The site on this target, an archaeal 6-pyruvoyl tetrahydropterin synthase family protein, posed a mixed chemical problem. It offered a strand whose backbone could take hydrogen-bonding partners, beside hydrophobic side chains that called for a close, nonpolar fit. All structures here were modeled, and the effects on binding are estimates that have not been tested experimentally.

Target sequence: MMRIAIDGNYSGIRFSASHFIPGHDKCGRLHGHSYVLHLVLHGDIGENGMVMDFMDLKKALKDIVEELDHRVLLPGRSPGVKVHQGDEVEVKVGPKRYVFPAEDVVILDVAQASAEEMAIMILNKIVQTIHFTSNVHSVEVGLDEERGQTAWARKELRE

Starting 64-residue minibinder: MEYYFFDEDGNLVATVEVDDPEDAEEIRAILMRFMGLDPDDPEERAESERRFTIMTEAEYLAAQ

The two are predicted to dock like this:
Amino acid sequence: MMRIAIDGNYSGIRFSASHFIPGHDKCGRLHGHSYVLHLVLHGDIGENGMVMDFMDLKKALKDIVEELDHRVLLPGRSPGVKVHQGDEVEVKVGPKRYVFPAEDVVILDVAQASAEEMAIMILNKIVQTIHFTSNVHSVEVGLDEERGQTAWARKELRE
Amino acid sequence: MEYYFFDEDGNLVATVEVDDPEDAEEIRAILMRFMGLDPDDPEERAESERRFTIMTEAEYLAAQ
């Protein structure tokens, strides 16, 4: 059995983004984090051929987080957040109104742009984008917002 | 046992924990196979030695 860990602090797998969590006191206001992404693989030591060069894996992870970098992250499945997309993106949350250039936002397939839901979303993107061989049994994604607080998501890879 | 995997520029890329390797040569062969390199091909083995370095945790700490 083998465990491989890529620590985004050392590998430079980071992004900066802004968001809000509707209904929270302070976190309901627009604010930002410097996120760090971690990856953990569990697998067998086997003869099944190439999974992926570690350098290629690192680059694939960086490309995935680059889509989120320097963006305002909007929850696309939040009933309390109304998004109108045009030349600009208008966002209404109860009595609040925001207007952003379209290039500054990304709409995520999440109900809240929380670290927990983002970790699951990123994990799904990784599994869809990166082709793991059958000797890899599970993939875990960790997402840090600050101060070492990590939200983890895990997927067992089926045979 | 835990191993530290470095690229050719000396940057730490990954840490690897393996249940049963008997020595450093066995761990290199294991990681070569995982990365799609043939440890029995002398040319691919030479390429791996240029592309990455593997240290135990003890070796890494001693080098700090």

The binder's second strand and the following loop paired with the target backbone, T15 with A5, E17 with R3 and D19 with M1. Its first helix covered target M2, I4, I45, V51 and F54. Each trial was compared with the parent sequence, the best design up to that point, and replacements were carried forward only when they improved on it.

## Trial 1: binder positions 5 and 34

F5->W with F34->M was predicted to be strongly beneficial, and both entered the parent sequence. On the binder's first strand, W5 kept the contact with target F54 but gave up M55. On the first helix, M34 still touched target I4 and F54, traded M2 and V51 for M50, and moved its backbone hydrogen bond from V51 to F54. Binder L12 and R33 gained hydrogen bonds to target S11 and G49, while V13 and V16 lost some packing. Flexible methionine may have let the helix settle differently, though the credit belonged to the pair.

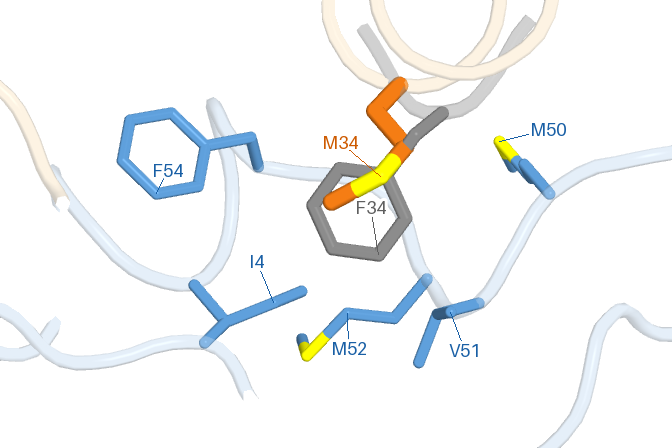
F34->M near target I4, M50, V51, M52 and F54, with the old binder laid onto the new pose, the old side chain gray, the new one orange and target residues blue. Throughout, dashed lines are the polar contacts of just the one model drawn; the text follows the consensus of the predictions, so the two can differ.

## Trial 2: binder positions 14 and 34

A14->D with M34->Q was computed to be highly unfavorable, and no reliable complex emerged. Binder A14, on the second strand, had only grazed target I4, A5 and I6, whereas M34 had rested against I4, M50 and F54. Both replacements brought polar groups toward nonpolar surface, where shedding water was probably costly.

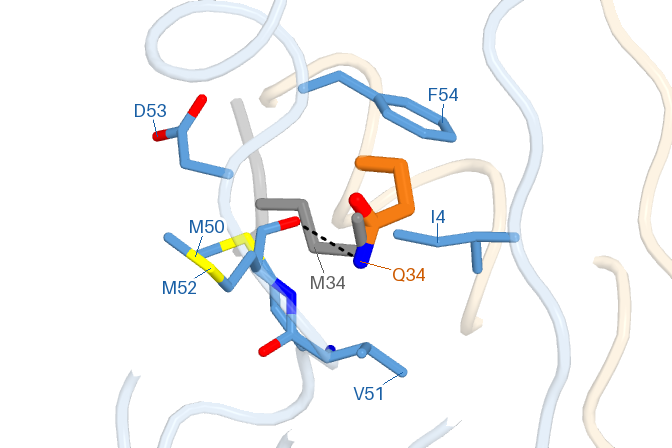
M34->Q near target I4, M50, V51, M52, D53 and F54.

## Trial 3: binder positions 14 and 19

Combining A14->G and D19->R was predicted to be severely deleterious. Binder G14 remained at the margin of contact, and R19 preserved the backbone bond and packing with target M1. New backbone bonds formed to target D7 and M1, but binder L12 lost its bond to S11 and M34 left F54. Glycine, a poor strand former, may have loosened the pairing strand.

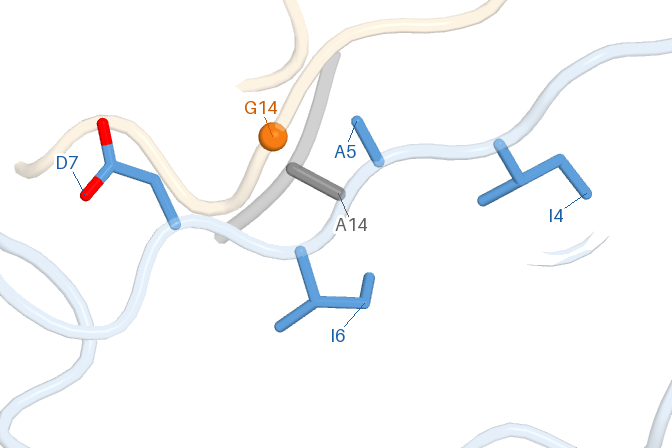
A14->G near target I4, A5, I6 and D7.

## Trial 4: binder positions 12 and 30

L12->E and I30->L together were computed to be very unfavorable, leaving the binding mode uncertain. In the parent sequence, loop residue L12 lay against target Y10, and helix residue I30 against target M2 and I45. Glutamate put a charge at a hydrophobic contact and leucine moved a branch point, so either chemistry or shape could have been responsible.

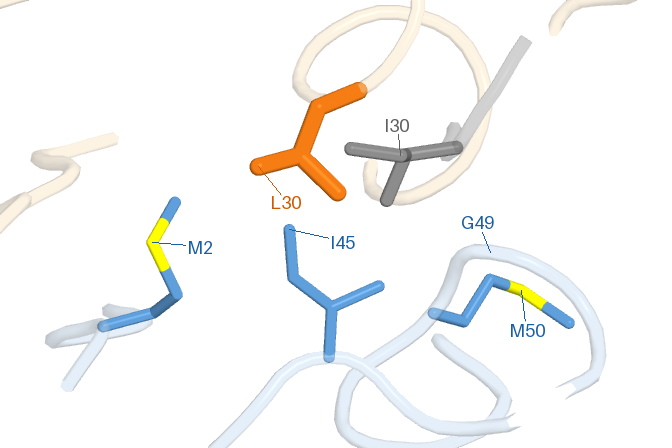
I30->L near target M2, I45, G49 and M50.

## Trial 5: binder positions 14 and 17

A strongly deleterious effect was predicted for A14->V with E17->V. Binder V17 kept the backbone pairing with target R3 but lacked glutamate's salt bridge and packing there. V14 added no substantial contact, W5 lost target F54, and L12 lost its bond to target S11. Valine generally suits strands, but its bulk at position 14 may have disturbed the neighboring packing.

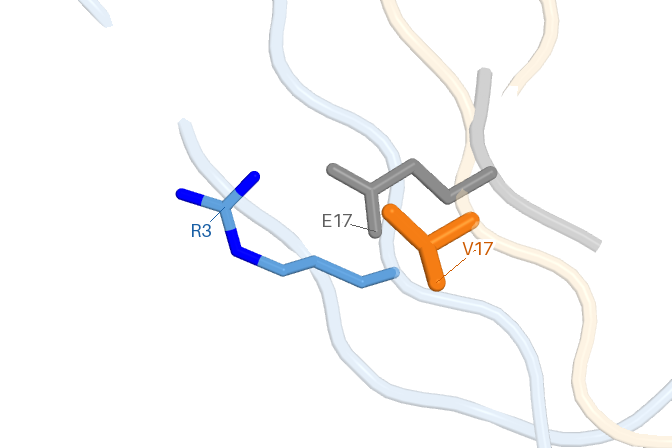
E17->V beside target R3.

## Trial 6: binder positions 5 and 12

The pair W5->S and L12->M was predicted to be highly deleterious, and the binder could not be placed with confidence. Serine removed the large ring that had met target F54, while methionine preserved hydrophobic character at the contact with target Y10. The loss of tryptophan was the more drastic chemical change and the likelier cause.

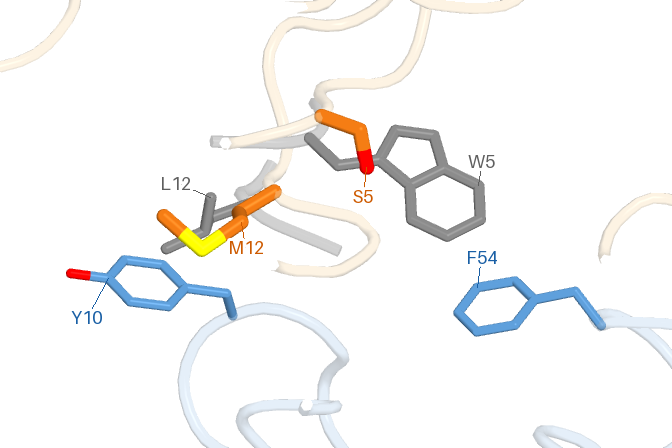
L12->M and W5->S with target Y10 and F54.

## Trial 7: binder positions 12 and 17

L12->F with E17->Q was predicted to be neutral, so the parent sequence stood. Binder F12 reproduced leucine's packing on target Y10 and its backbone bond to S11, and A14 gained contact with target I6. Q17 retained the backbone pairing with target R3 without the salt bridge. That ion pair therefore seemed dispensable, unless the other changes compensated for it.

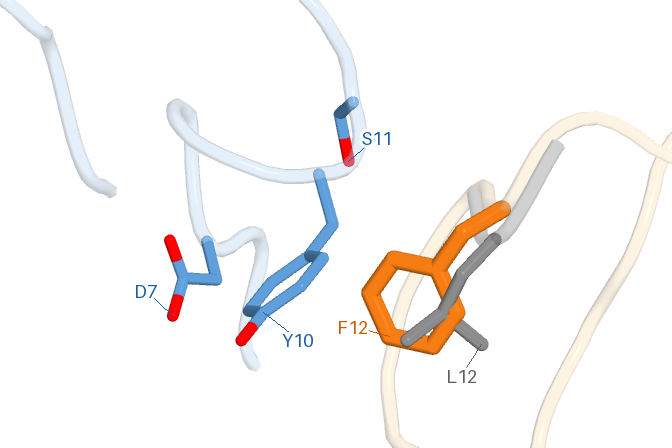
L12->F near target D7, Y10 and S11.

## Trial 8: binder positions 17 and 19

E17->Y with D19->Y was computed to be favorable, and both joined the parent sequence. Binder Y17 kept only the backbone pairing with target R3. Y19 held the backbone bond and packing with target M1 and extended its contact to M2. Binder D20 also gained a hydrogen bond to the target M1 backbone, and M34 reached target V51. An aromatic ring plausibly covered the methionines better than aspartate had, although neither tyrosine was tested alone.

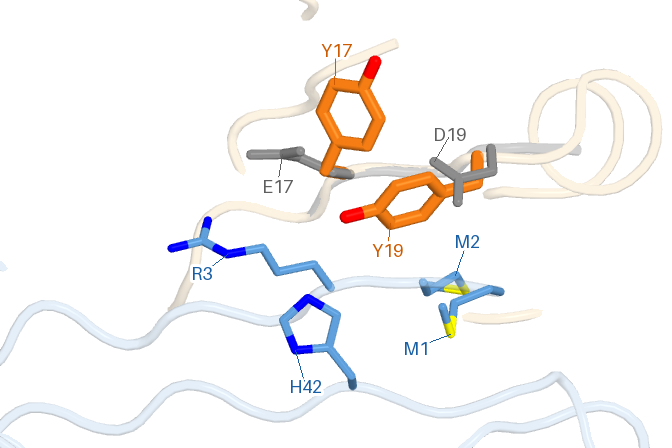
D19->Y and E17->Y with target M1, M2, R3 and H42.

## Trial 9: binder positions 5 and 17

W5->Y plus Y17->Q was predicted to be strongly deleterious. The smaller ring of binder Y5 scarcely reached target F54, which instead met binder A14 and M35. Q17 kept the backbone pairing with target R3. Because glutamine had been tolerated in trial 7, suspicion fell on position 5, though losing Y17 may also have mattered.

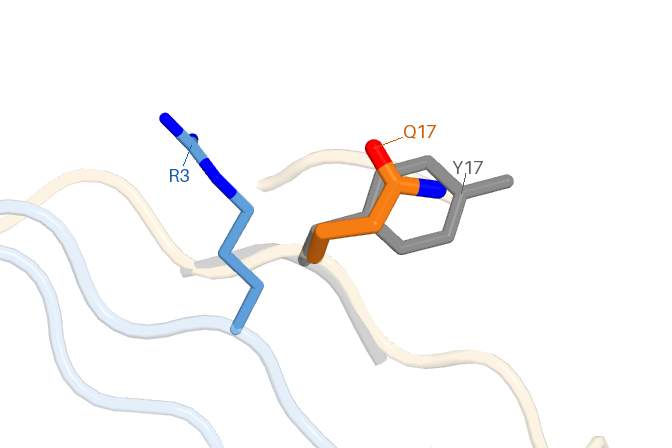
Y17->Q beside target R3.

## Trial 10: binder positions 12 and 33

A large unfavorable effect was computed for L12->Y with R33->V. Binder Y12 stayed on target Y10 and added hydrogen bonds to A5, D7 and K58. On the helix, V33 lost arginine's bond to the target G49 backbone and its packing on G49 and M50. Binder V18, Y19 and D20 also lost interactions with target M1 and M2. The gains at one end of the interface apparently did not repay the losses at the other.

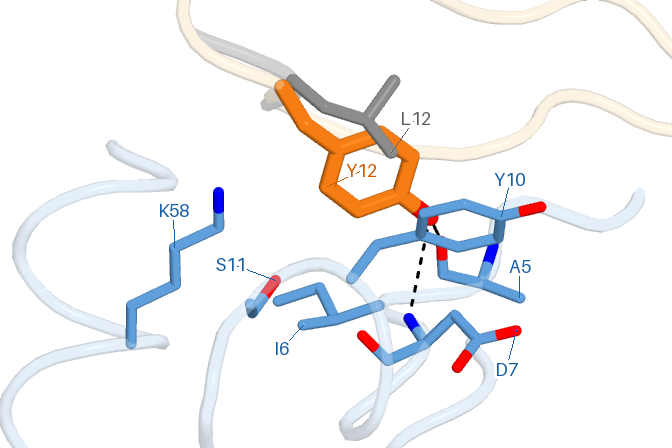
L12->Y near target A5, I6, D7, Y10, S11 and K58, with the old binder laid onto the new pose.

## Trial 11: binder positions 5 and 34

W5->F with M34->Y was predicted to be severely deleterious and gave no dependable binding geometry. Binder W5 had touched target F54, and M34 had fitted among target I4, M50, V51 and F54. The variant resembled the starting design at these positions, with an added hydroxyl at 34 that may have been hard to bury.

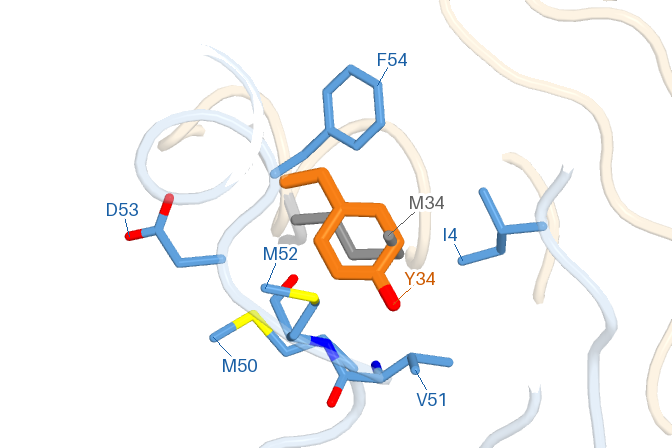
M34->Y near target I4, M50, V51, M52, D53 and F54, with the variant laid onto the earlier design's pose.

## Trial 12: binder positions 20 and 23

The predicted effect of D20->E with D23->N was neutral, and neither was kept. In the binder loop, E20 preserved the hydrogen bond to the target M1 backbone and added packing on M1. At the start of the helix, N23 met target I45, which aspartate had only brushed. These conservative changes probably lay too near the rim to matter much.

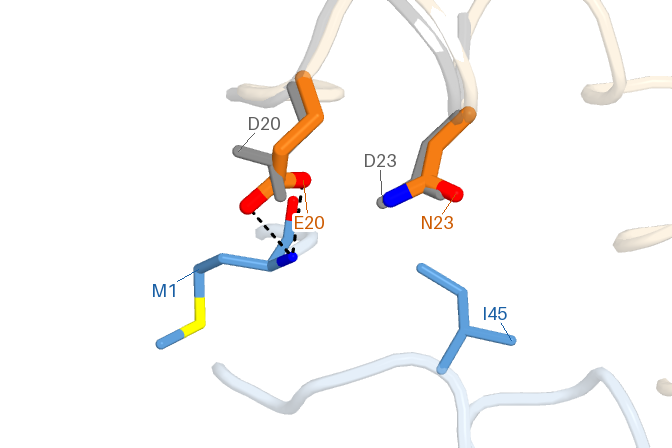
D20->E and D23->N with target M1 and I45.

## Trial 13: binder positions 17 and 30

Y17->M together with I30->N was computed to be highly unfavorable, with no trustworthy placement on the target. Binder Y17 had contacted target R3 through its backbone, which methionine could in principle also do. Asparagine, however, put a polar amide where I30 had covered target M2 and I45, making it the more plausible source of the penalty.

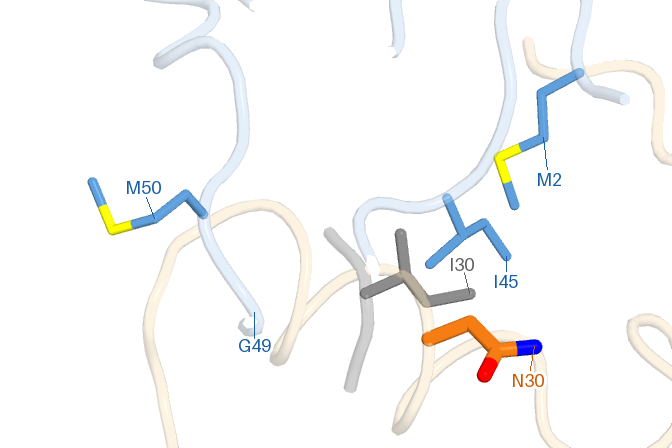
I30->N near target M2, I45, G49 and M50.

## Trial 14: binder positions 14 and 33

For A14->M with R33->Y, the prediction was strongly deleterious. Binder M14 reached target F54, but W5 and M34 both lost it, and M34 also lost V51. Y33 retained the packing on target G49 and M50 without arginine's hydrogen bond. As in trial 5, a larger residue at 14 appeared to displace existing contacts.

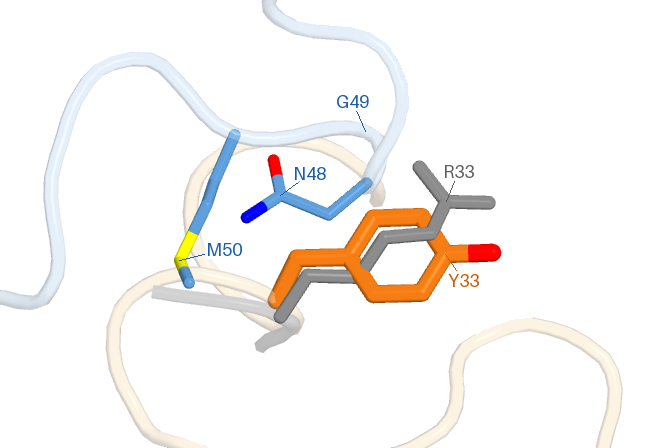
R33->Y near target N48, G49 and M50.

## Trial 15: binder positions 12 and 35

L12->M with M35->F was predicted to be deleterious, though not severely. Binder M12 kept the contact with target Y10 and added a backbone bond to S11. On the helix, F35 lay against target F54 and M55, whereas methionine had only skimmed M55. These added contacts did not explain the decline.

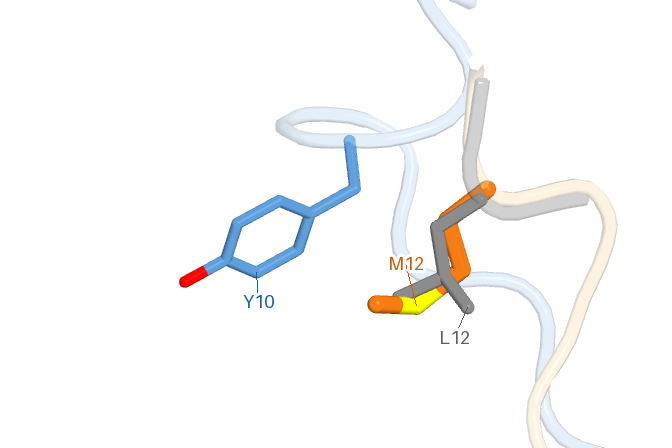
L12->M beside target Y10.

## Trial 16: binder positions 5 and 19

W5->Y and Y19->D were jointly computed to be very unfavorable. Binder Y5 again fell short of target F54. D19 kept the backbone pairing with target M1 and took over D20's hydrogen bond to it, but lost the packing on M2. Both replacements reduced hydrophobic coverage, a likely reason for the result.

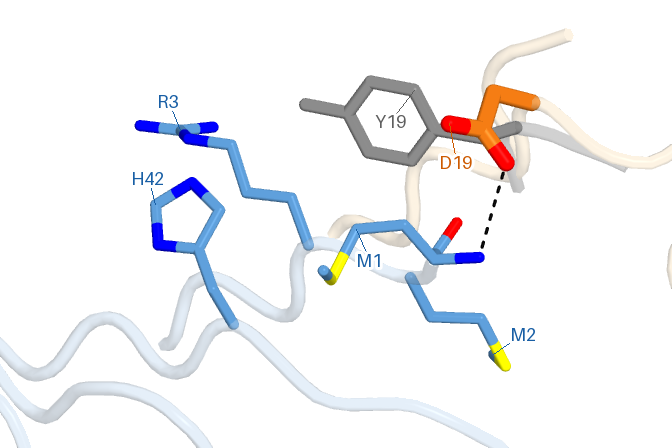
Y19->D near target M1, M2, R3 and H42.

## Trial 17: binder positions 19 and 33

Introducing Y19->I and R33->V was predicted to be highly deleterious. Binder I19 held target M1 but not M2, suggesting that hydrophobicity alone could not substitute for tyrosine's reach. V33 again lost the hydrogen bond and packing at the target loop around G49, and M34 lost target V51.

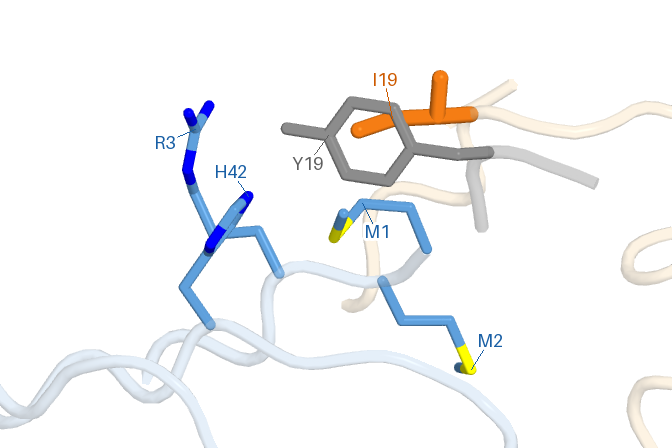
Y19->I near target M1, M2, R3 and H42.

## Trial 18: binder positions 14 and 18

A14->V with V18->A was computed to be strongly unfavorable. Binder V14 still only grazed target I4, A5 and I6, while A18, on the same strand, was too short to maintain valine's packing on target M2. W5 and M34 both lost target F54, consistent with crowding from position 14.

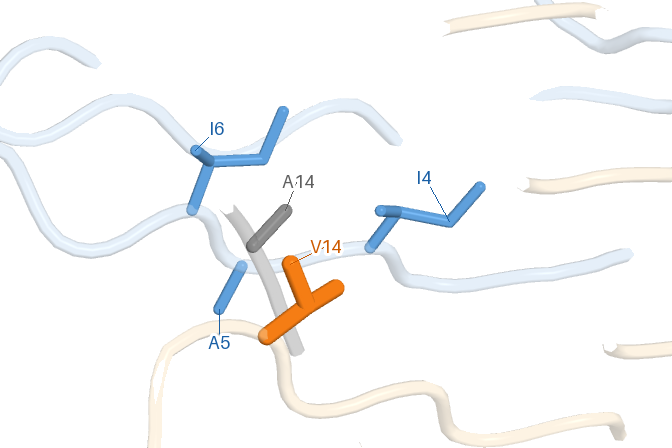
A14->V near target I4, A5 and I6.

## Trial 19: binder positions 17 and 18

A large deleterious effect was predicted for Y17->D with V18->E. Binder D17 kept the backbone pairing and restored a salt bridge to target R3. E18 left target M2 for R3, and D20 lost its bond to target M1. The ion pair apparently could not offset replacing a nonpolar contact with a charge.

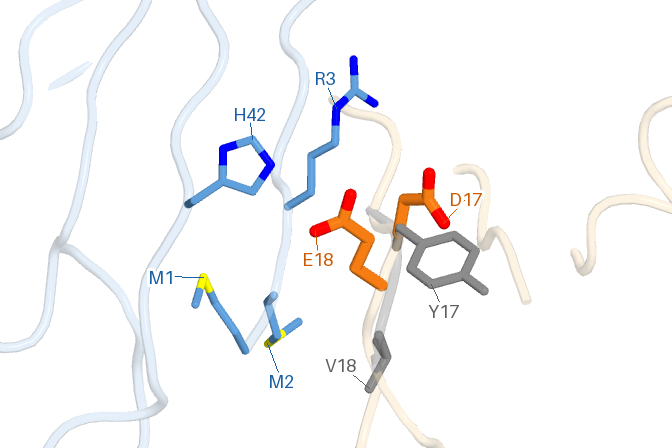
Y17->D and V18->E with target M1, M2, R3 and H42.

## What the predictions favored

The best design came from trial 8 and carried F5->W, E17->Y, D19->Y and F34->M. Its interface was modeled with confidence, and it was predicted to bind far better than the starting design.

Final sequence: MEYYWFDEDGNLVATVYVYDPEDAEEIRAILMRMMGLDPDDPEERAESERRFTIMTEAEYLAAQ

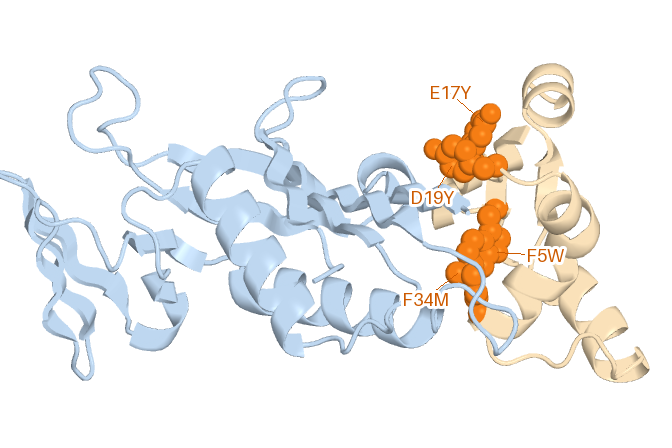
The whole final complex, with the target pale blue, the binder pale orange and the side chains that differ from the start as orange spheres.

Because replacements always came in pairs, preferences at single positions remained inferences. The predictions favored backbone pairing of binder positions 15, 17 and 19 with target A5, R3 and M1, backed by hydrophobic packing. That meant a large tryptophan at 5 against target F54, and a flexible methionine at 34 among target I4, M50, V51 and F54. Binder V18, Y19 and I30 covered target M2, and R33 supplied a long hydrogen-bond donor to the target G49 backbone. Tyrosine at 17 was favored along with Y19, with no evident need for a salt bridge to target R3. Leucine or phenylalanine at 12 suited target Y10, and conservative polar changes were tolerated at binder positions 20 and 23.

The predictions argued against shrinking binder W5, V18 or Y19, replacing R33, or putting polar side chains at 30 and 34. Position 14 fared best as alanine, and added bulk there repeatedly coincided with W5 losing target F54. Extra contacts were best avoided when they came at the expense of the established packing on target M2 and F54.